Side-chain replacements in a nanobody designed against DNA polymerase subunit beta

The target is DNA polymerase subunit beta from Okeania sp. SIO2B3.

Target sequence: MLREQQKVNLKVILAERLKISYSEIAEFCQRWNITELALFGSVLQEDFYPNSDVDILVVYEPYCQLTLSKLLHMQEELETKFGRAVDLVEKAMIKNPYRLSNILKTYQVIYAKQ

Starting nanobody, numbered sequentially and not by an antibody scheme: QVQLVESGGGSVQPGESLRLSCQASGRLSDLNYLAWYRQAPGKQRELVARIGSLGVTKYGDSAWGRFTISRDNTRNTVYLQMTSLNVEDTAVYYCNGILLDYDRDYTAEEYWGRGTQVTVSS

Backbone model:
């Protein structure tokens, strides 16, 4: 029930809040060796405002080298596309297990490599 | 190379305001991110505020609603306007800049100022 309500909202979120298509997200993920990209936080909720950040969780290709400088490049590119601040986090870099668990309870995957 | 020099720090009482300035030696508009960080004794350095090249801002939890980051590219200066200061805001405040290189390897250059002390005490 709750997952189905979030799925309906996801198309609106991408089109209205982020002004980006699934194909643009897929192209971004393929270029950056991202195997999974998900939204979490306020972008999925009713209390999303014009100055709210967009929280994004990514999973990077195994054995590919991901650096903080590459994360900054990814973040700046997404901010340019969205016109909003982006909090881009890589799942394996999250050290606090309570933070990770809370994210995984409510996140919405918008790209997964097949 | 970019050099960043902070000024405007000092001692104030709780509830007062303070404006920090950071002068850049190169073109400020070339930096993809400009930020203020702070570090209190015995604590990790934390983000206070960040502004991107398109004017998009992000604030740390402790700064939300009280502090404002802005940039003036014609004066090569980034500012932090701080209001409603309290004792927990006592820290060294650092200016930070990031230049992203989108050519080979997607590298980044990070620049730090020397810091300016802010002390809030009654």
């Amino acid at each position: 029930m709750l997952r189905e309500q979030q799925k309906v909202n996801l198309k609106v979120i991408l089109a209205e809040r982020l002004k980006i298509s699934y194909s643009e997200i897929a192209e971004f993920c393929q270029r950056w060796n991202i195997t999974e990209l998900a939204l979490f936080g306020s972008v999925l909720q009713e209390d999303f405002y014009p100055n709210s950040d967009v929280d994004i969780l990514v999973v990077y290709e195994p054995y590919c080298q991901l650096t903080l400088s590459k994360l900054l490049h990814m973040q700046e590119e997404l901010e340019t596309k969205f016109g909003r601040a982006v909090d881009l986090v890589e799942k394996a870099m999250i050290k606090n297990p309570y933070r990770l668990s809370n994210i995984l309870k409510t996140y919405q995957v918008i790209y997964a490599k097949q | 190379q970019v050099q960043l020099v902070e000024s405007g720090g000092g001692s104030v009482q709780p509830g007062e305001s303070l404006r920090l300035s950071c002068q850049a030696s190169g073109r400020l508009s070339d930096l993809n991110y400009l930020a203020w960080y702070r570090q209190a004794p015995g604590k990790q350095r934390e983000l206070v505020a960040r502004i991107g090249s398109l004017g998009v801002t992000k604030y740390g939890d402790s700064a939300w609603g009280r502090f404002t980051i802005s940039r003036d590219n014609t004066r090569n200066t980034v500012y932090l306007q701080m209001t409603s200061l309290n004792v927990e805001d006592t820290a060294v405040y650092y200016c930070n800049g990031i230049l992203l290189d989108y050519d080979r390897d997607y590298t980044a250059e990070e620049y730090w100022g020397r810091g300016t002390q802010v002390t809030v005490s009654s």

All structures and outcomes described here come from computation, and none has been measured experimentally.

The first trial applies Y33K+Y106S to the starting design, the initial baseline. Binder Tyr33, in CDR1, lies against target Glu76 and Glu79 and hydrogen-bonds to Gln75, Glu79 and the Glu76 backbone. Binder Tyr106, in CDR3, rests on target Trp32 and His73, with a hydrogen bond from its backbone to His73. Variant Y33K+Y106S is predicted to be affinity-lowering. It has no reliable binding pose, so the loss of aromatic packing is only a plausible cause.

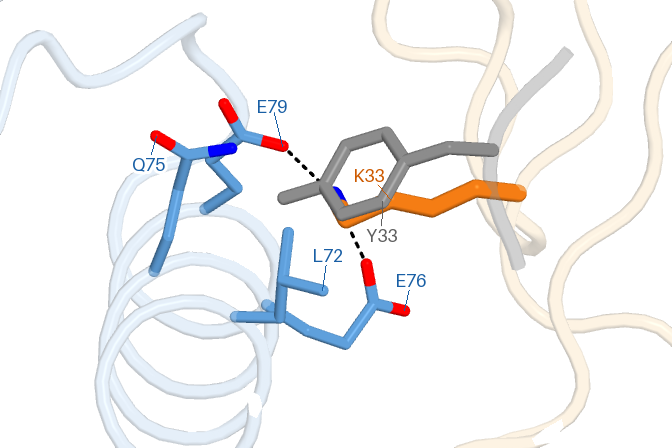
Y33K is shown with target Leu72, Gln75, Glu76 and Glu79, the old side chain in gray, the new one in orange and the target residues in blue. In every panel, a dashed line is a polar contact in that particular model; only those that persist from model to model count as bonds in the text.

Y33L+V56D replaces the same tyrosine along with binder Val56, which sits in CDR2 against target Gly83, Arg84 and Ala85. In silico, the pair should lower affinity greatly. The complex cannot be modelled with confidence. Leucine lacks the tyrosine's hydroxyl, and aspartate puts a charge at a packing site, so either may contribute.

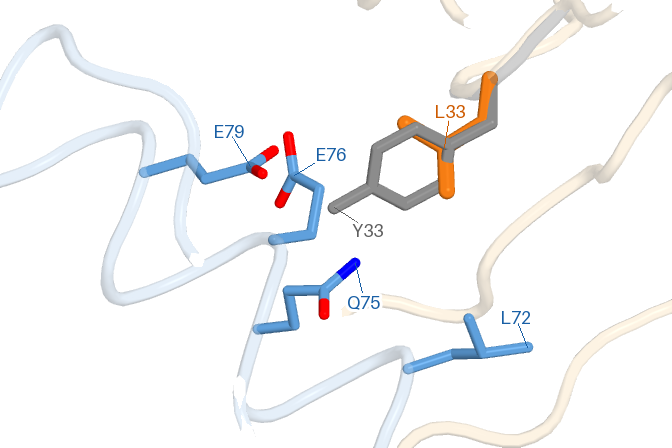
Y33L is overlaid on the baseline pose beside target Leu72, Gln75, Glu76 and Glu79.

Y33R+R50H alters two binder residues that engage target Glu79: Tyr33 through a hydrogen bond, and Arg50, in CDR2, through a salt bridge. The prediction is that it weakens affinity severely. No dependable pose emerges. Histidine is shorter than arginine and mostly neutral, so it probably cannot keep the bridge, and an arginine at position 33 does not appear to compensate.

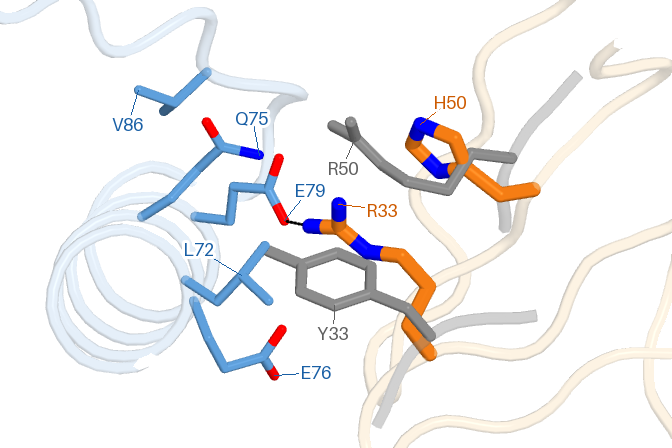
Y33R+R50H is shown with target Leu72, Gln75, Glu76, Glu79 and Val86.

R50E+Y106K changes the binder's salt-bridge partner for target Glu79 and its ring on target Trp32 and His73. For this variant, binding is expected to be far weaker than the baseline's. Its placement is uncertain, but Glu79 would likely repel the new glutamate, and lysine offers no flat face to the target's rings.

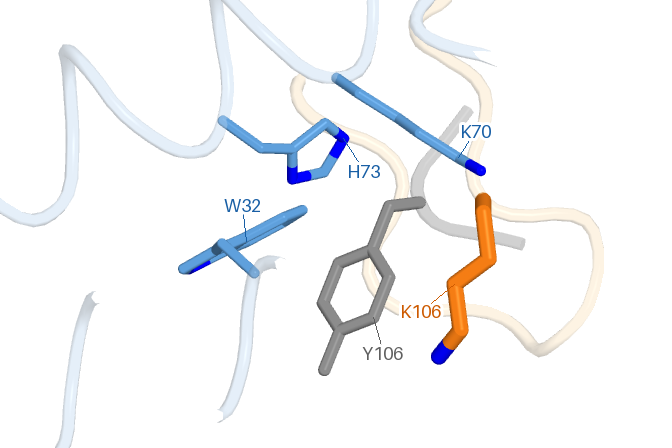
Y106K is overlaid on the baseline pose near target Trp32, Lys70 and His73.

Y102R+Y106F replaces binder Tyr102, which touches target His73 and hydrogen-bonds to Glu76, together with binder Tyr106 on target Trp32 and His73. Compared with the baseline, it produces tighter predicted binding and is carried forward. Binder Phe106 retains the packing and the backbone hydrogen bond, suggesting that the hydroxyl is dispensable there. Binder Arg102 only grazes target His73. These contacts do not explain the gain, and neither replacement can be credited alone.

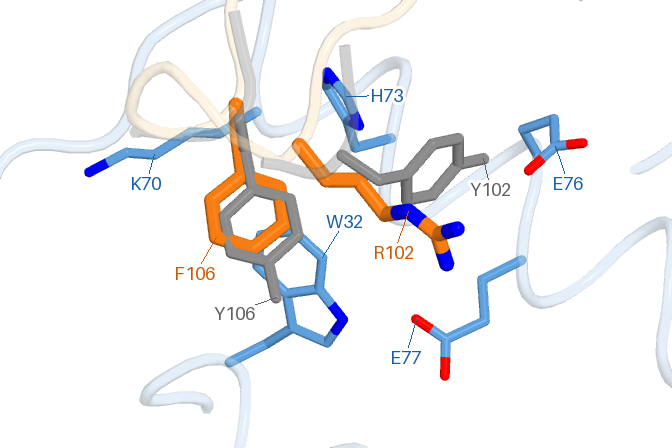
Y102R+Y106F is shown with target Trp32, Lys70, His73, Glu76 and Glu77.

L100F+A108D changes two CDR3 residues. Binder Leu100 nestles among Leu72, His73 and Glu76 on a target helix, and binder Ala108 meets target Ser69. Of the baseline and the variant, the better predicted binder is the baseline, by a wide margin. Binder Phe100 reaches the same neighbours, and binder Asp108 adds a hydrogen bond to target His73. However, the nanobody shifts, and its Tyr33 moves onto target Leu72, losing its hold on Glu79 and its packing against Glu76. The larger side chains may force this movement.

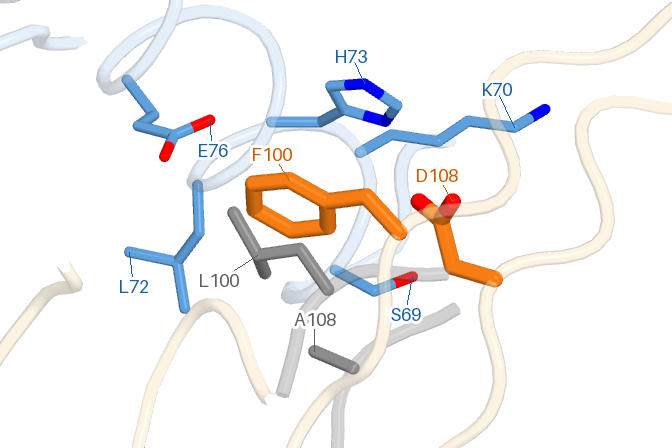
L100F+A108D is shown with target Ser69, Lys70, Leu72, His73 and Glu76.

T57V+A108D pairs the same change beside target Ser69 with one at binder Thr57, which only brushes target Ala85. The variant is predicted to be strongly affinity-lowering. Binder Val57 makes no consistent contact. Binder Asp108 hydrogen-bonds to target Ser69 and His73, while the backbone of binder Thr107 loses its bond to that histidine. A108D is the likelier cause, being common to two large losses, and its new bonds may not repay the cost of stripping water from a carboxylate.

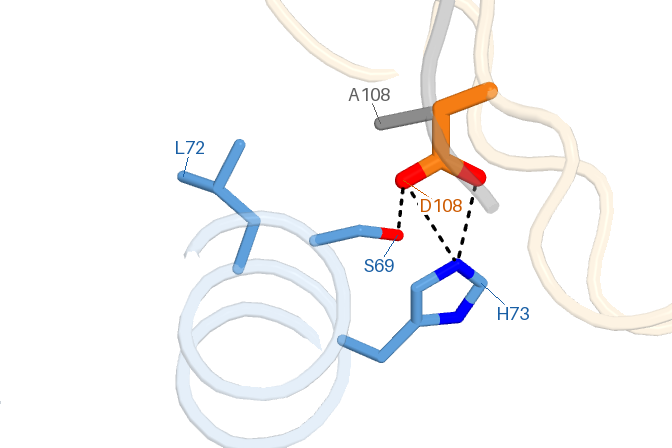
A108D is shown with target Ser69, Leu72 and His73.

L100S+A108G shrinks both the binder's leucine on the target helix and its alanine against target Ser69. In silico, this should lower affinity sharply. There is no trustworthy pose to inspect. Lost nonpolar surface is a reasonable explanation, and glycine may also make CDR3 more flexible.

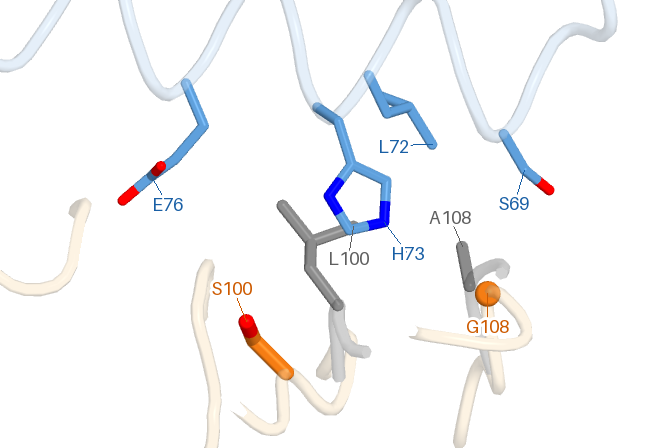
L100S+A108G is overlaid on the baseline pose with target Ser69, Leu72, His73 and Glu76.

L100R+A108L enlarges the same two binder residues, which face target Ser69, Leu72, His73 and Glu76. According to the calculation, it weakens affinity greatly. The binding geometry is again unresolved. Arginine would bring a charge next to target Leu72, and leucine may be too bulky for the alanine's space.

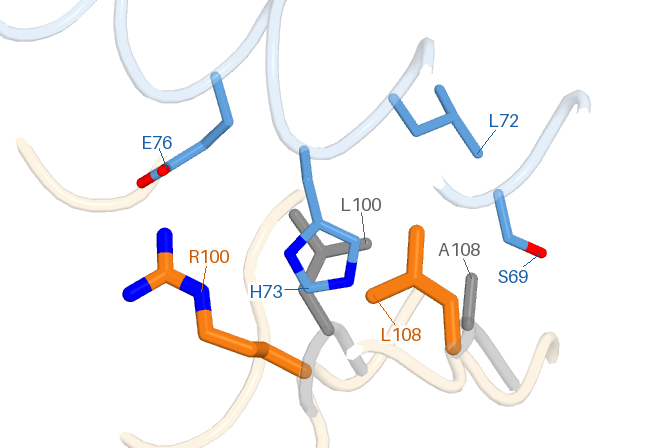
L100R+A108L is overlaid on the baseline pose with target Ser69, Leu72, His73 and Glu76.

R50K+L100T exchanges the binder's arginine that pairs with target Glu79 and its leucine on the helix. Binding is expected to be much weaker than the baseline's, and no convincing pose is found. Lysine keeps the charge but lacks arginine's reach and forked hydrogen-bonding group, while threonine is shorter and more polar than leucine. Either could account for the loss.

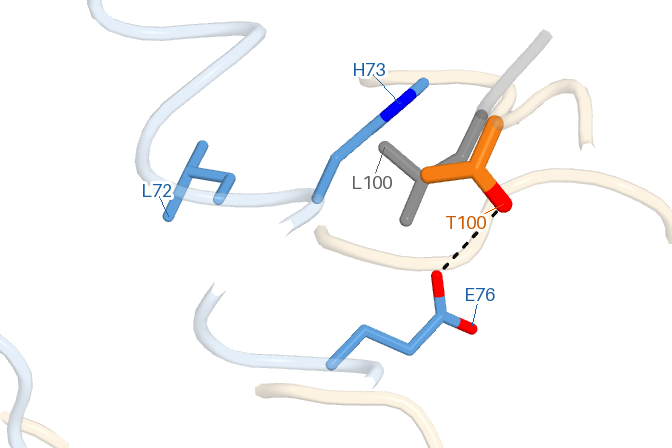
L100T is shown with target Leu72, His73 and Glu76.

N32D+Y33K alters binder Asn32, in marginal contact with target Glu76, and binder Tyr33, which bonds to target Gln75, Glu76 and Glu79. Relative to the baseline, it produces looser predicted binding. Binder Asp32 stays peripheral, and binder Lys33 forms salt bridges with both glutamates. Matching the charge seems not to make up for the tyrosine's ring and hydrogen bonds, although the new aspartate near this acidic patch may share the blame.

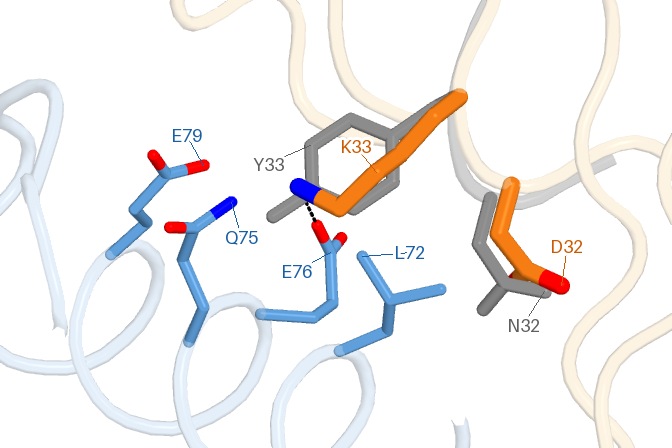
N32D+Y33K is shown with target Leu72, Gln75, Glu76 and Glu79.

V56R+L100R places arginines at two binder packing sites, one on the target loop from Gly83 to Ala85 and one on the helix. The better predicted binder of the two designs is the baseline, by far. The variant cannot be placed reliably. Long, charged side chains probably substitute poorly for nonpolar ones at one or both sites.

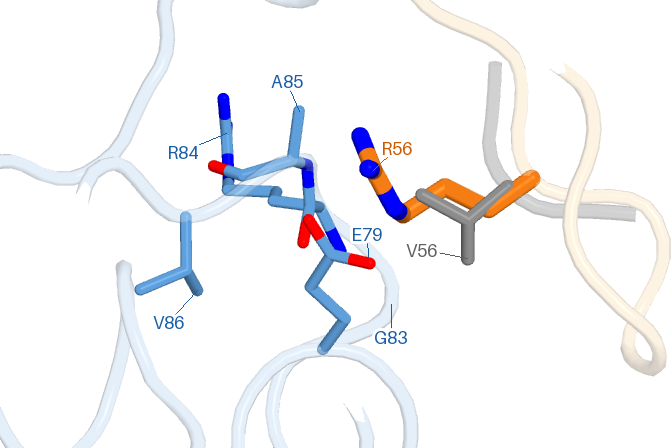
V56R is overlaid on the baseline pose with target Glu79, Gly83, Arg84, Ala85 and Val86.

D101L+R102Y replaces binder Asp101 and restores the original tyrosine in place of Arg102. Both outgoing residues only skim target His73. The variant is predicted to be affinity-enhancing and becomes the baseline. Target His73 now has a hydrogen bond with the backbone of binder Leu101 and lies against binder Tyr102. Elsewhere, binder Lys58 gains a salt bridge to target Asp87, and the backbone of binder Phe106 bonds to target Ser69. CDR3 may settle better without an aspartate near the acidic helix, though the two replacements are not separated here.

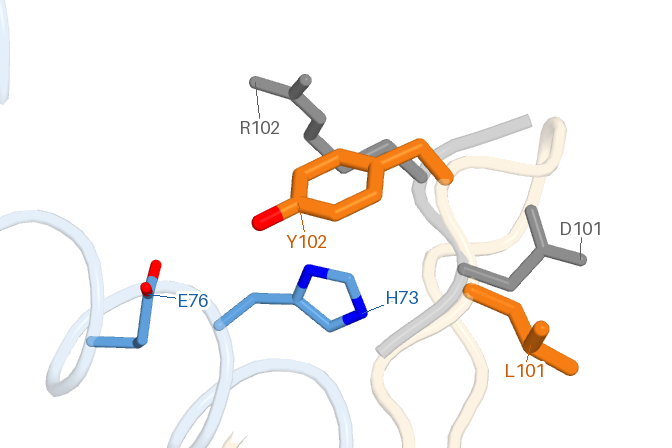
D101L+R102Y is shown with target His73 and Glu76.

T57A+Y102A trims binder Thr57, at the edge of target Ala85, and binder Tyr102, against target His73. In silico, it should lower affinity. Binder Ala57 has no lasting contact, and Ala102 hardly reaches the histidine. The pose also changes, separating binder Tyr33 from target Glu79 and breaking its bond to the Glu76 backbone. A large side chain at position 102, whether tyrosine or arginine, may help to hold the nanobody's orientation.

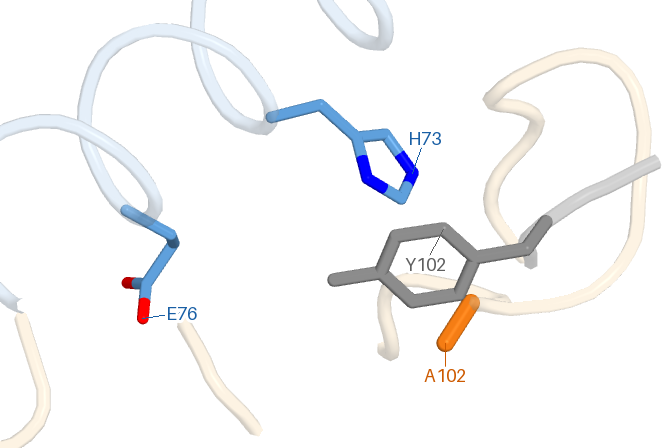
Y102A is shown with target His73 and Glu76.

L54N+L100V replaces binder Leu54, which leans on target Thr80, and binder Leu100 on the helix. The prediction is that it weakens affinity substantially, leaving no well-defined pose. Asparagine is polar, and valine is shorter than leucine and branches closer to the backbone, so packing may suffer at either site.

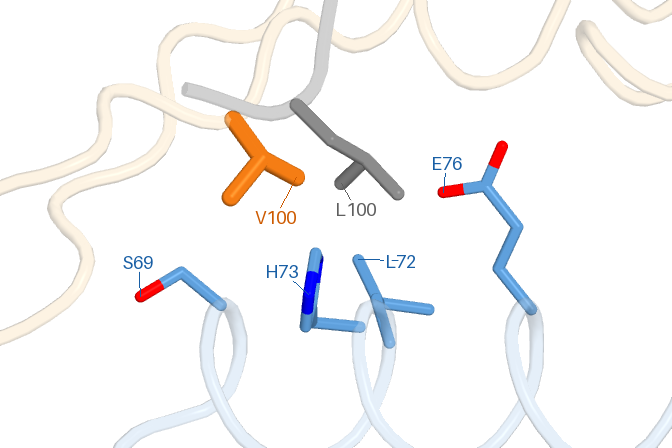
L100V is shown with target Ser69, Leu72, His73 and Glu76.

Y33L+V56Y changes the binder's tyrosine at target Gln75, Glu76 and Glu79 and its valine on the target loop. Binding is expected to be weaker than the baseline's. Binder Leu33 has only a faint contact with target Leu72, whereas binder Tyr56 still covers the loop. Binder Arg50 gains a hydrogen bond to the target Val86 backbone, and binder Lys58 presses against target Asp87. The missing Tyr33 interactions probably outweigh these additions.

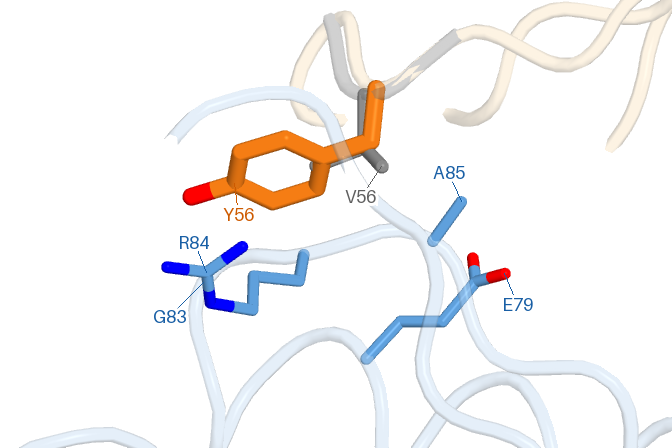
V56Y is shown with target Glu79, Gly83, Arg84 and Ala85.

L100M+L101V alters binder Leu100 on the helix and binder Leu101, whose backbone bonds to target His73. Compared with the baseline, it produces looser modelled binding. Binder Met100 keeps the leucine's neighbours and binder Tyr102 gains a hydrogen bond to target Glu76, but binder Val101 scarcely meets the histidine. Binder Ile98 loses contact with target Leu72, and binder Lys58 loses its bridge to target Asp87. Since both replacements are nonpolar, shape appears to matter as well as hydrophobicity.

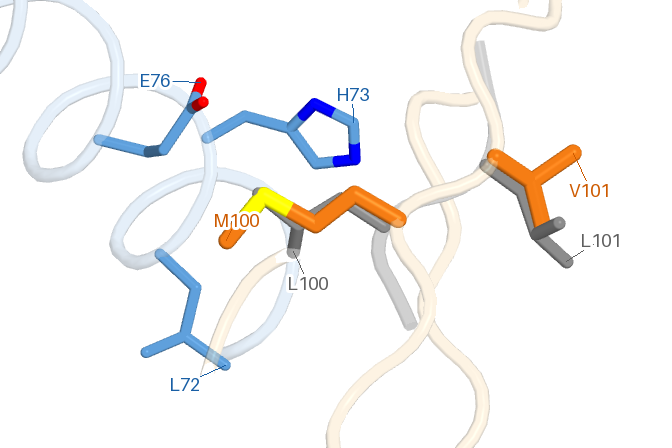
L100M+L101V is shown with target Leu72, His73 and Glu76.

L100F+Y102R replaces the binder's leucine on the helix and its tyrosine against target His73. Of the two designs, the baseline is the better predicted binder. Binder Phe100 keeps the same partners, but Arg102 makes no stable contact. Target His73 gains a bond to the binder backbone at Phe106 and loses the one at Leu101. Binder Ile98 again parts from target Leu72, and the bridge from binder Lys58 to target Asp87 breaks. Because Y102R was earlier part of a gain, the bulk of Phe100 is the more likely cause.

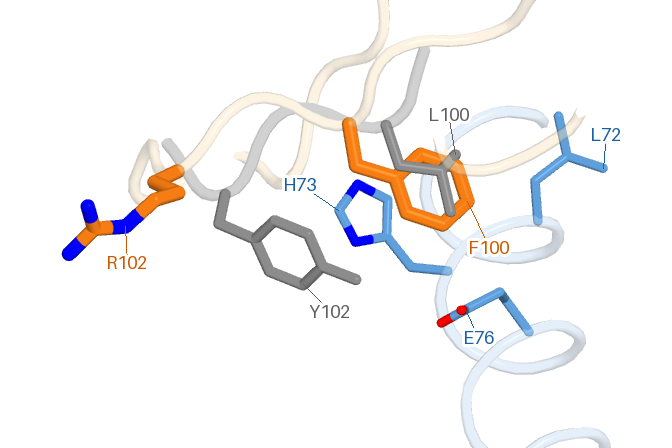
L100F+Y102R is shown with target Leu72, His73 and Glu76.

The best design overall differs from the start by D101L+Y106F, position 102 having returned to tyrosine. It is predicted to bind far better than the starting nanobody, with moderate confidence in the modelled interface.

Final sequence: QVQLVESGGGSVQPGESLRLSCQASGRLSDLNYLAWYRQAPGKQRELVARIGSLGVTKYGDSAWGRFTISRDNTRNTVYLQMTSLNVEDTAVYYCNGILLLYDRDFTAEEYWGRGTQVTVSS

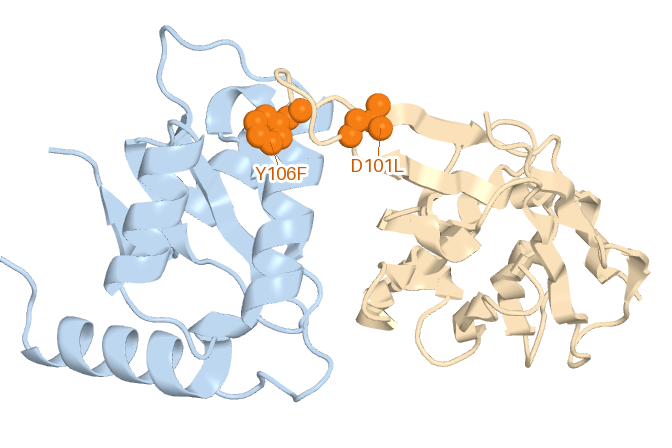
The final complex is shown with the target in pale blue, the binder in pale orange and the side chains of D101L+Y106F as orange spheres.

The predictions favor a binder that covers the target helix from Ser69 to Thr80 with closely fitting nonpolar and aromatic side chains. In the binder's CDR3, this means Ile98 and Leu100 against target Leu72, leucine at 101 and tyrosine at 102 beside target His73, phenylalanine at 106 against target Trp32 and His73, and a small alanine at 108. Hydrogen bonds from the CDR3 backbone to target Ser69 and His73 accompany this packing.

Outside CDR3, the favored binder holds target Glu79 with Tyr33 and Arg50, hydrogen-bonds to target Glu76 through Ser53, and bridges to target Asp53 and Asp87 through Lys58. Its Leu54 and Val56 supply uncharged surface for target Thr80 and the adjoining loop.

The predictions disfavor designs that replace binder Tyr33, Arg50 or Leu100, remove the ring at 106, or put a charge at 56 or 108, although each preference is inferred from paired replacements. An added hydrogen bond or salt bridge offers no assurance of better predicted binding when it comes at the expense of existing contacts.